# Stepwise edits to a minibinder against a COQ10 START domain protein

The target was a bacterial coenzyme Q-binding protein COQ10 START domain-containing protein.

Target sequence: MALTGEHTVEIAAAIEDVYAIAADLEQAPEWQGSLQSVTILERDAAGRAVHVETISDAKVKTIRSFLRFSYDPHTAMDWSQEKGDVKSLYGRWSFDDLGGGRTRATYRLEVDPGRLLGMLVRGPAEDRVRKALVDDAAEGLRTRAERR

Starting binder sequence: SERELLELLLKFLWYVAESINADINEKEEEFAQNPSEEIKRQIRTLMSEVREVMQQIKDVQEMLAQ

The predicted pose of the binder on its target:
Amino acid sequence: MALTGEHTVEIAAAIEDVYAIAADLEQAPEWQGSLQSVTILERDAAGRAVHVETISDAKVKTIRSFLRFSYDPHTAMDWSQEKGDVKSLYGRWSFDDLGGGRTRATYRLEVDPGRLLGMLVRGPAEDRVRKALVDDAAEGLRTRAERR
Amino acid sequence: SERELLELLLKFLWYVAESINADINEKEEEFAQNPSEEIKRQIRTLMSEVREVMQQIKDVQEMLAQ
């Protein structure tokens, strides 16, 4: 069983600025609390990070993931785990221009932590994980993008 | 190993239980300043959640005892 979650925020900032913050992966640990570090392993010809190592804080253990990123500026970006401490992981930002310097951003995450953990992390424990990984990430982007 | 994974899970479940208890304490302080049925209902929900996590802890402990 996989943990899935989706959270949407409206941000008082232009879509280009919001997208740039989300795509600036090396700075993400500053506003995405579950993320301890990001290391860019490979960039494409446009300078965008396409292969990335992340270290995430799960409170009792750090989680290492090697992620492959794809971009559709200024509409979306997504990533998936090539290898790492979880069985599988897929994530996506999507953005809608609301006009008037406002953006709707949606963060979606699908994680399979593995068969045994998937069986035993349910109910309130799963809810706390979803909030930390999904809801707080979307709220963090809003806070960062609205900071002057 | 499976045993090492179960031990890690147990630590995580204890962390979750402690987090819920902290939220209960915070809501109890809020209730003391602004009593309301909404806050009391929130506290009852959190208590139900921590009981569920404590049952999960018990289940994992029984698996480790085998």

All structures and outcomes were computed rather than measured, each effect resting on a model's assessment of the predicted interface.

## 1. Asp59Met

Given Asp59Met, the variant was expected to roughly equal its parent, the starting design, in binding the target. Asp59, on the binder's second helix, had no stable contact with the target, and methionine only grazed target Leu120. So marginal a contact probably buried little nonpolar surface, and the edit was not kept.

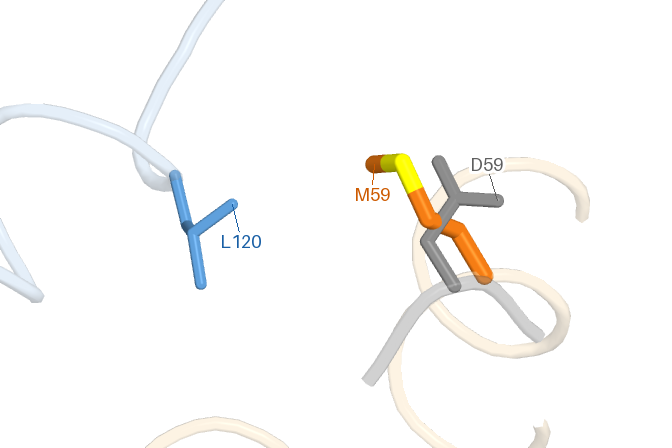
Asp59Met near target Leu120, with the old side chain in gray, the new one in orange and the target residue in blue. These views use one predicted model apiece and draw its polar contacts as dashes; a bond that most other predictions lack is treated as absent in the text.

## 2. Val53Phe

Once Val53Phe was introduced, the predicted interaction weakened greatly. In the parent, Val53 on the second helix rested against target Pro124, whereas the variant could not be placed reliably on the target. A phenyl ring may have been too large for a spot where a compact side chain met the rigid proline. Valine was retained.

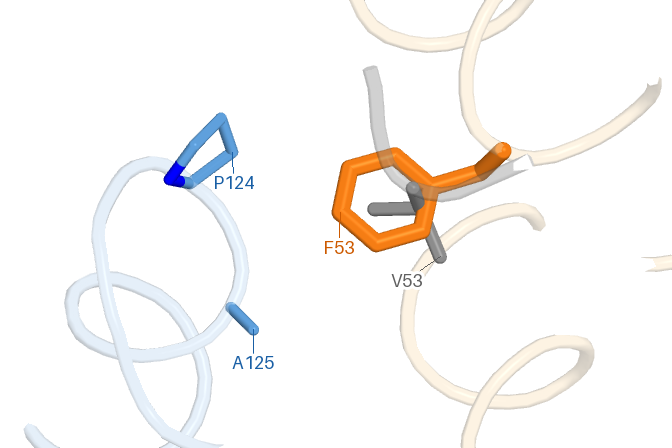
Val53Phe with target Pro124 and Ala125.

## 3. Leu5Trp + Phe12Leu + Glu52Phe + Val53Tyr

Computationally, the binder carrying Leu5Trp + Phe12Leu + Glu52Phe + Val53Tyr bound far less favorably than the parent. On the parent's first helix, Leu5 lay against target Leu116 and Leu117, and Phe12 against target Val60 and Val129. Binder Glu52 and Val53 both met target Pro124.

No dependable arrangement emerged for the variant, and it was discarded. An aromatic ring at binder position 53 echoed step 2, but the loss could not be assigned to any one edit.

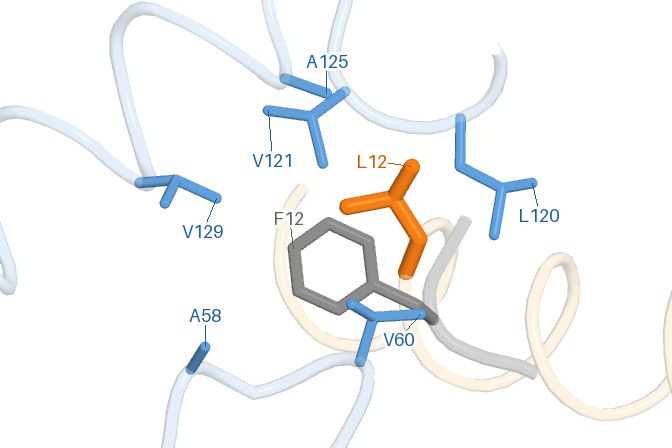
Phe12Leu with target Ala58, Val60, Leu120, Val121, Ala125 and Val129.

## 4. Phe12Val + Val16Ile + Asp23Glu + Glu52Val

The Phe12Val + Val16Ile + Asp23Glu + Glu52Val variant was compared with the parent, and its predicted binding was judged worse. Besides altering binder Phe12 and Glu52, this step enlarged binder Val16, which sat against target Ala125, and lengthened binder Asp23, which formed a salt bridge with target Arg128.

Even conservative replacements can disturb close packing or the reach of a charge pair. The variant's placement was too uncertain to show which contacts suffered, and the parent stood.

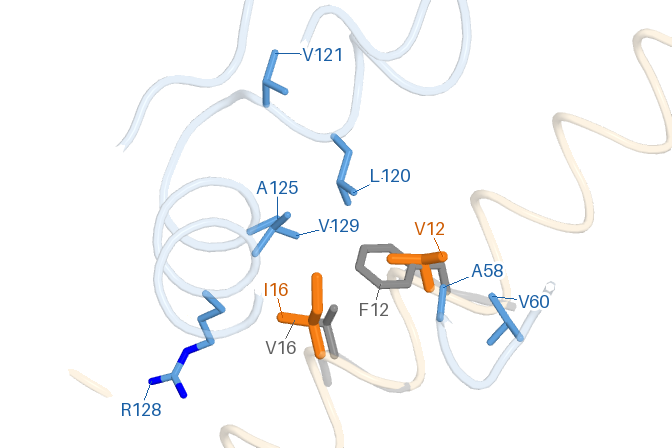
Phe12Val and Val16Ile with target Ala58, Val60, Leu120, Val121, Ala125, Arg128 and Val129.

## 5. Leu9Met

In the presence of Leu9Met, modelled binding appeared diminished. Methionine at this first-helix position still contacted target Leu120, as leucine had, but the binder shifted. Its Ser19 came to lie against target Arg128, while its Gln56 lost a hydrogen bond to the backbone of target Arg122. The longer, more flexible side chain may have seated the helix less well despite being nonpolar. The edit was dropped.

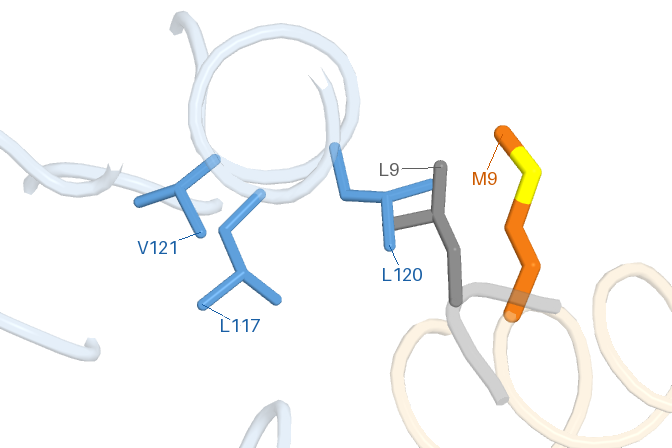
Leu9Met with target Leu117, Leu120 and Val121.

## 6. Leu5Arg

Leu5Arg was computed against the parent, and the outcome was negative for binding. Binder Leu5 had covered target Leu116 and Leu117, and with arginine the complex had no well-defined geometry. A charged group would plausibly be costly beside two leucines, which offer nothing to replace its hydrogen bonds with water. Leucine stayed.

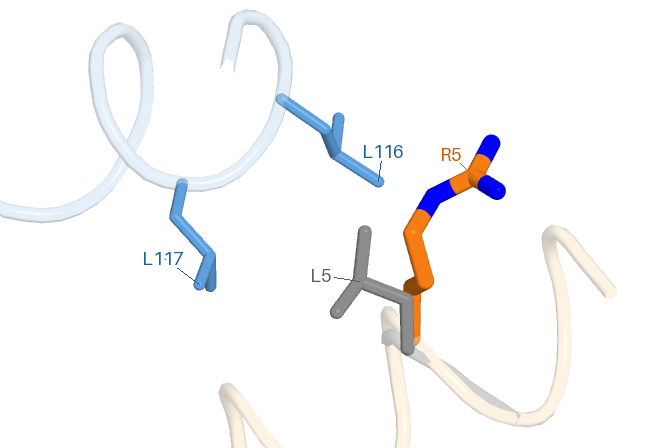
Leu5Arg with target Leu116 and Leu117, the variant superimposed on the parent's pose.

## 7. Leu9Val

Given Leu9Val, the variant was expected to surpass the parent in binding the target. Valine preserved the contact with target Leu120 and added one with target Leu117, about a turn away on the same helix. Together with step 5, this suggested that shape mattered here: a compact side chain branched near the backbone seemed to fit these leucines better than a longer one. This variant became the parent.

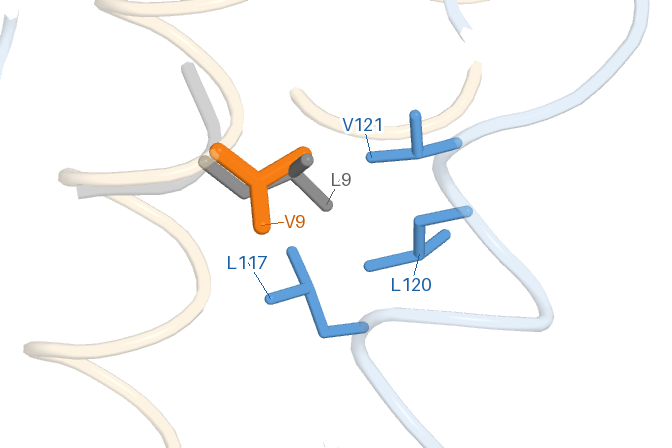
Leu9Val with target Leu117, Leu120 and Val121.

## 8. Glu2Trp + Phe12Ile + Gln56Leu + Val60Trp

Once Glu2Trp + Phe12Ile + Gln56Leu + Val60Trp was introduced, the computed interaction weakened sharply. In the parent, binder Glu2 lay against target Leu116, and binder Phe12 against target Val60, Val121 and Val129. On the second helix, Gln56 hydrogen-bonded to the backbone of target Arg122, and the binder's own Val60 met target Leu120.

The variant could not be positioned with confidence and was rejected. Removal of the phenyl ring, loss of the amide and the bulk of two tryptophans were all possible causes.

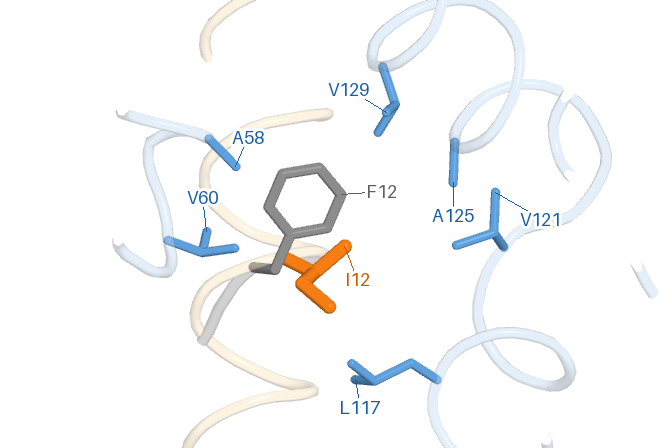
Phe12Ile with target Ala58, Val60, Leu117, Val121, Ala125 and Val129.

## 9. Asp59Met

Computationally, the binder carrying Asp59Met, now alongside Val9, bound comparably to the parent. As in step 1, an aspartate without a lasting partner gave way to a methionine that only brushed target Leu120. Added hydrophobicity at this edge of the interface again seemed to offer little, and aspartate remained.

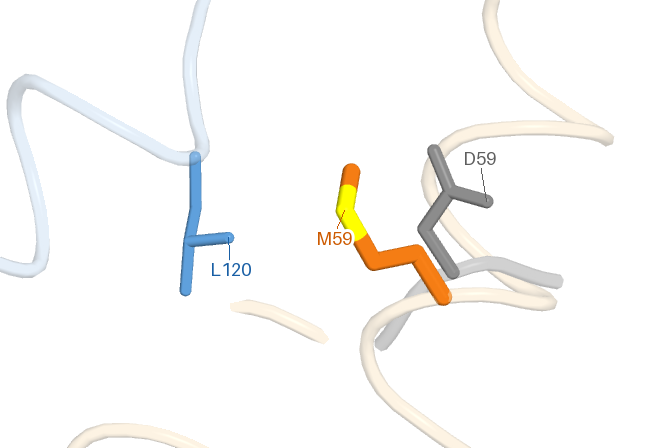
Asp59Met with target Leu120.

## 10. Leu5Ala

The Leu5Ala variant was assessed against the parent, and its predicted binding was judged about equivalent. Leu5 in this parent contacted target Leu116, and alanine maintained that contact. A large side chain therefore seemed unnecessary, which suggested that the setback in step 6 arose from arginine's charge or length more than from the missing leucine. The edit was not carried forward.

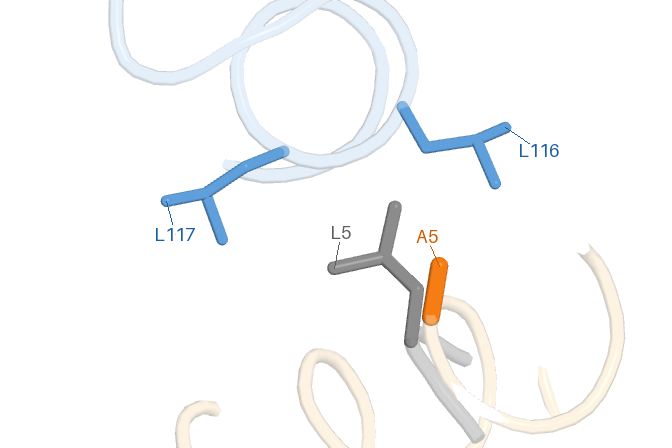
Leu5Ala with target Leu116 and Leu117.

## 11. Glu2Arg

In the presence of Glu2Arg, predicted binding appeared greatly enhanced. Glu2, near the start of the binder's first helix, had rested on target Leu116, which arginine only skimmed. Elsewhere, binder Leu5 gained a contact with target Lys61, and binder Phe12 reached target Lys59 and Ala125 while leaving target Val121. Binder Val9 parted from target Leu117, and binder Lys11 from target Val60.

These exchanges did not explain the size of the gain. The charge reversal may have acted indirectly, since arginine formed no salt bridge with the target. The variant became the parent.

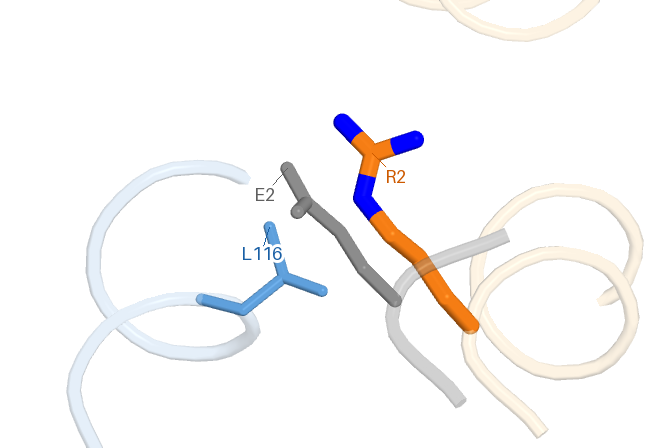
Glu2Arg with target Leu116.

## 12. Gln56Trp

Gln56Trp was computed against the parent, with a negative outcome for binding. Binder Gln56 by now touched target Arg122 only lightly, whereas tryptophan settled against target Pro124 and the binder moved. Binder Tyr15 gained contact with target Lys59, as did binder Ser19 and Ile20 with target Arg128. However, binder Leu5 separated from target Lys61 and Leu116, and binder Met63 from target Leu120.

Accommodating the indole ring apparently cost packing on the target's leucines that the new contacts did not repay. Glutamine was retained.

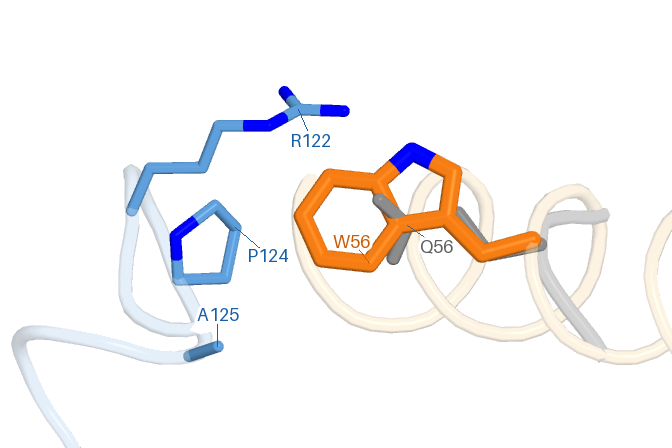
Gln56Trp with target Arg122, Pro124 and Ala125, the parent superimposed on the new pose.

## 13. Leu8Ser + Val9Ile + Glu49Asp + Gln56His

Given Leu8Ser + Val9Ile + Glu49Asp + Gln56His, the variant was expected to bind the target better than the parent did. Binder Val9 had contacted target Val60 and Leu120, and isoleucine extended this to target Leu116, Leu117 and Val121. Binder Ser8 grazed target Val60, where leucine had also grazed target Lys61. Binder Asp49 stayed on target Pro124, and binder His56 added a faint contact with target Leu120 to that with target Arg122.

Elsewhere, binder Leu6 met target Leu116, and binder Val60 replaced Met63 against target Leu120. Isoleucine, which keeps valine's branching and adds a carbon, was a plausible contributor, although no variant isolated it. All four edits passed into the new parent.

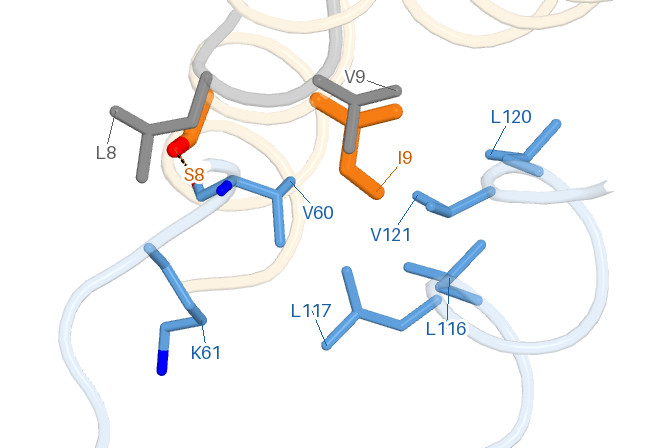
Val9Ile and Leu8Ser with target Val60, Lys61, Leu116, Leu117, Leu120 and Val121.

## 14. Met47Lys

Once Met47Lys was introduced, the predicted interaction persisted essentially unaltered. Neither side chain at this second-helix position engaged the target consistently, so the added charge presumably had nothing to act on across the interface. The parent was unchanged.

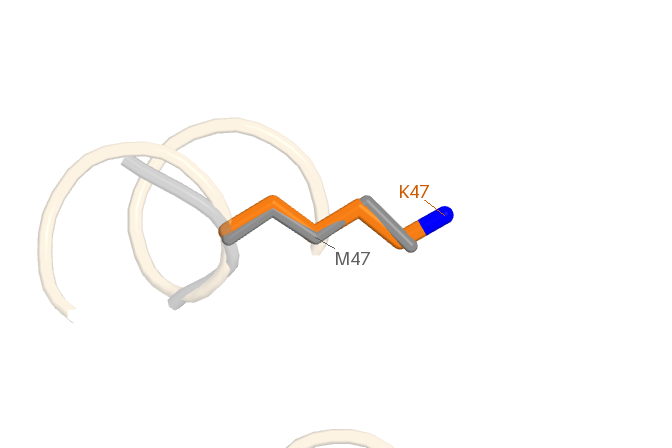
Met47Lys, with no target residue near enough to be drawn.

## 15. Glu38Lys

Computationally, the binder carrying Glu38Lys bound about as well as the parent. This second-helix position made no lasting target contact before or after the edit, which was not kept. With step 14, the result argued against extra positive charge alone as the explanation for step 11.

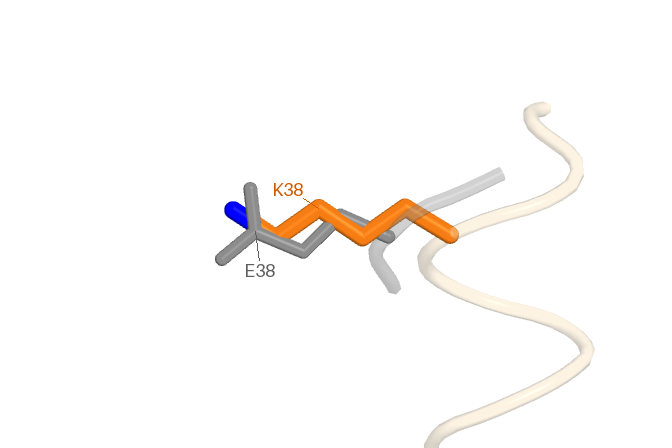
Glu38Lys, with no target residue within drawing range.

## 16. Phe12Tyr

The Phe12Tyr variant was weighed against the parent, and its modelled binding was judged far worse. Binder Phe12 had nestled among target Lys59, Val60, Ala125 and Val129. Tyrosine held no steady contact, and the binder adopted a different pose. The two side chains differ only by a hydroxyl, which probably found neither room nor a hydrogen-bond partner in this largely nonpolar site. Phenylalanine was retained.

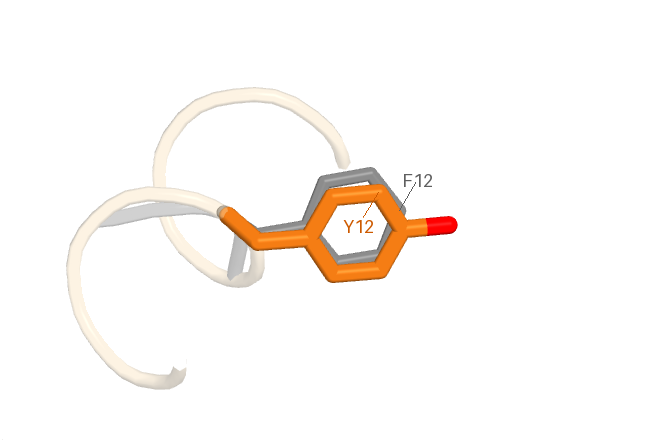
Phe12Tyr, with the parent superimposed on the new pose and no target residue close enough to be drawn.

## 17. Arg2Leu + Ser8Gln + Ile39Val + His56Gln

In the presence of Arg2Leu + Ser8Gln + Ile39Val + His56Gln, computed binding appeared reduced. Binder Leu2 skimmed target Leu116 as arginine had, binder Gln8 brushed target Lys61 as well as target Val60, and binder position 39 remained out of contact. In place of histidine's light contacts, binder Gln56 lay against target Arg122 and hydrogen-bonded to its backbone.

Binder Asp59 also gained a salt bridge with target Arg122, and binder Met63 returned to target Leu120. Meanwhile, binder Leu5 lost target Leu117, and binder Ile9 lost target Val121. The new polar contacts apparently did not offset the losses, but the responsible edit could not be identified. None was kept.

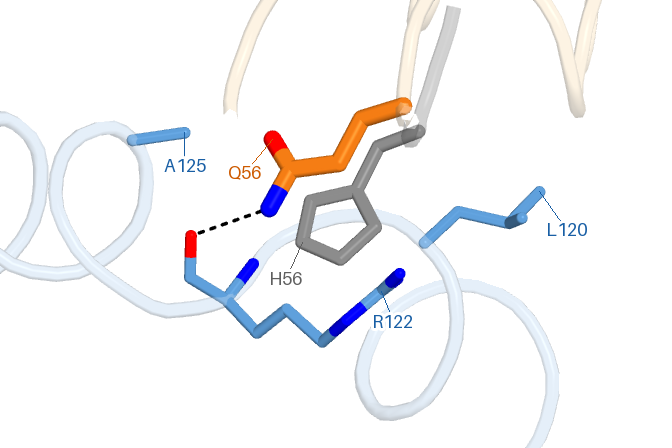
His56Gln with target Leu120, Arg122 and Ala125.

## 18. Leu6Arg

Leu6Arg was computed against the parent, and the outcome was strongly negative for binding. Leu6, on the binder's first helix, had lain against target Leu116, whereas arginine found no stable partner. Binder His56 gained a hydrogen bond and binder Asp59 a salt bridge, both with target Arg122, and binder Met63 met target Leu120.

As in step 17, binder Leu5 and Ile9 lost target Leu117 and Val121, respectively. A charge beside the target's leucines probably loosened the first helix's nonpolar packing, consistent with step 6. The edit was rejected.

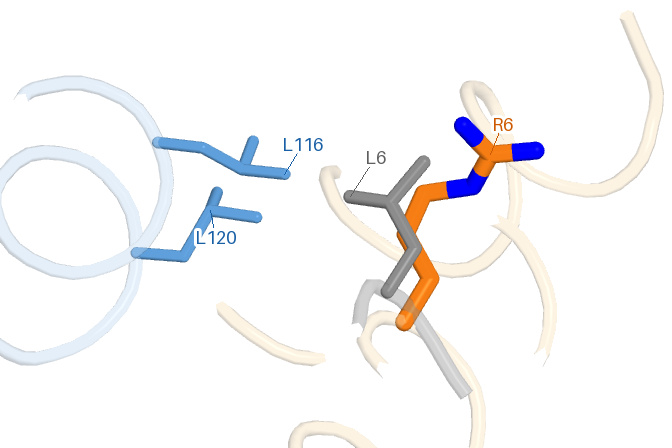
Leu6Arg with target Leu116 and Leu120.

## Final design and target preferences

The best design came from step 13 and was predicted to bind far better than the start, with a confidently modelled interface. It carried Glu2Arg + Leu8Ser + Leu9Ile + Glu49Asp + Gln56His.

Final binder sequence: SRRELLESILKFLWYVAESINADINEKEEEFAQNPSEEIKRQIRTLMSDVREVMQHIKDVQEMLAQ

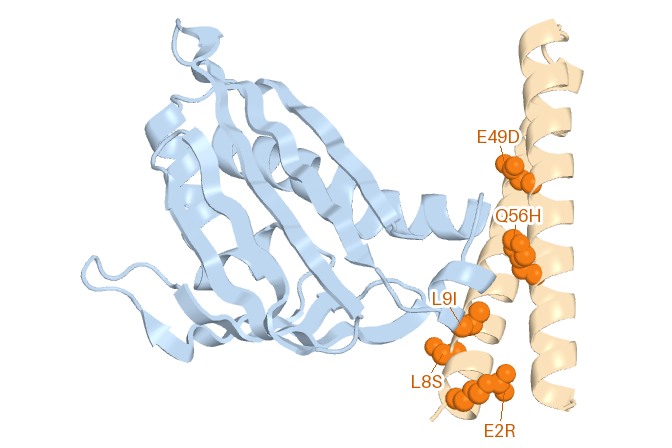
The final complex, with the target in pale blue, the binder in pale orange and side chains that differ from the start as orange spheres.

The predictions favored a nonpolar face on the binder's first helix, set against target Val60, Leu116, Leu117, Leu120 and Val121. Binder position 9 did best with a β-branched residue: valine outperformed leucine, methionine did worse, and isoleucine belonged to the best combination. Leucine suited binder positions 5 and 6, with alanine tolerated at 5. Phenylalanine was favored at binder position 12, among target Lys59, Val60, Ala125 and Val129; every variant replacing it fared worse, although only tyrosine was tested alone. Arginine was strongly preferred to glutamate at binder position 2, for reasons the contacts left open.

The favored design also kept binder Val16 against target Ala125, and binder Ser19 and Asp23 as polar partners of target Arg128, though none was tested separately. Its second helix placed Asp49, Glu52 and a compact Val53 against target Pro124, with binder Val60 and Met63 on target Leu120 and Leu116, respectively.

The predictions disfavored arginine at binder positions 5 and 6, a ring hydroxyl at 12, an aromatic residue at 53 and tryptophan at 56. They were largely indifferent to the charge edits away from the interface, and they did not favor polar contacts with target Arg122 when these came with a loss of nonpolar packing on the first helix.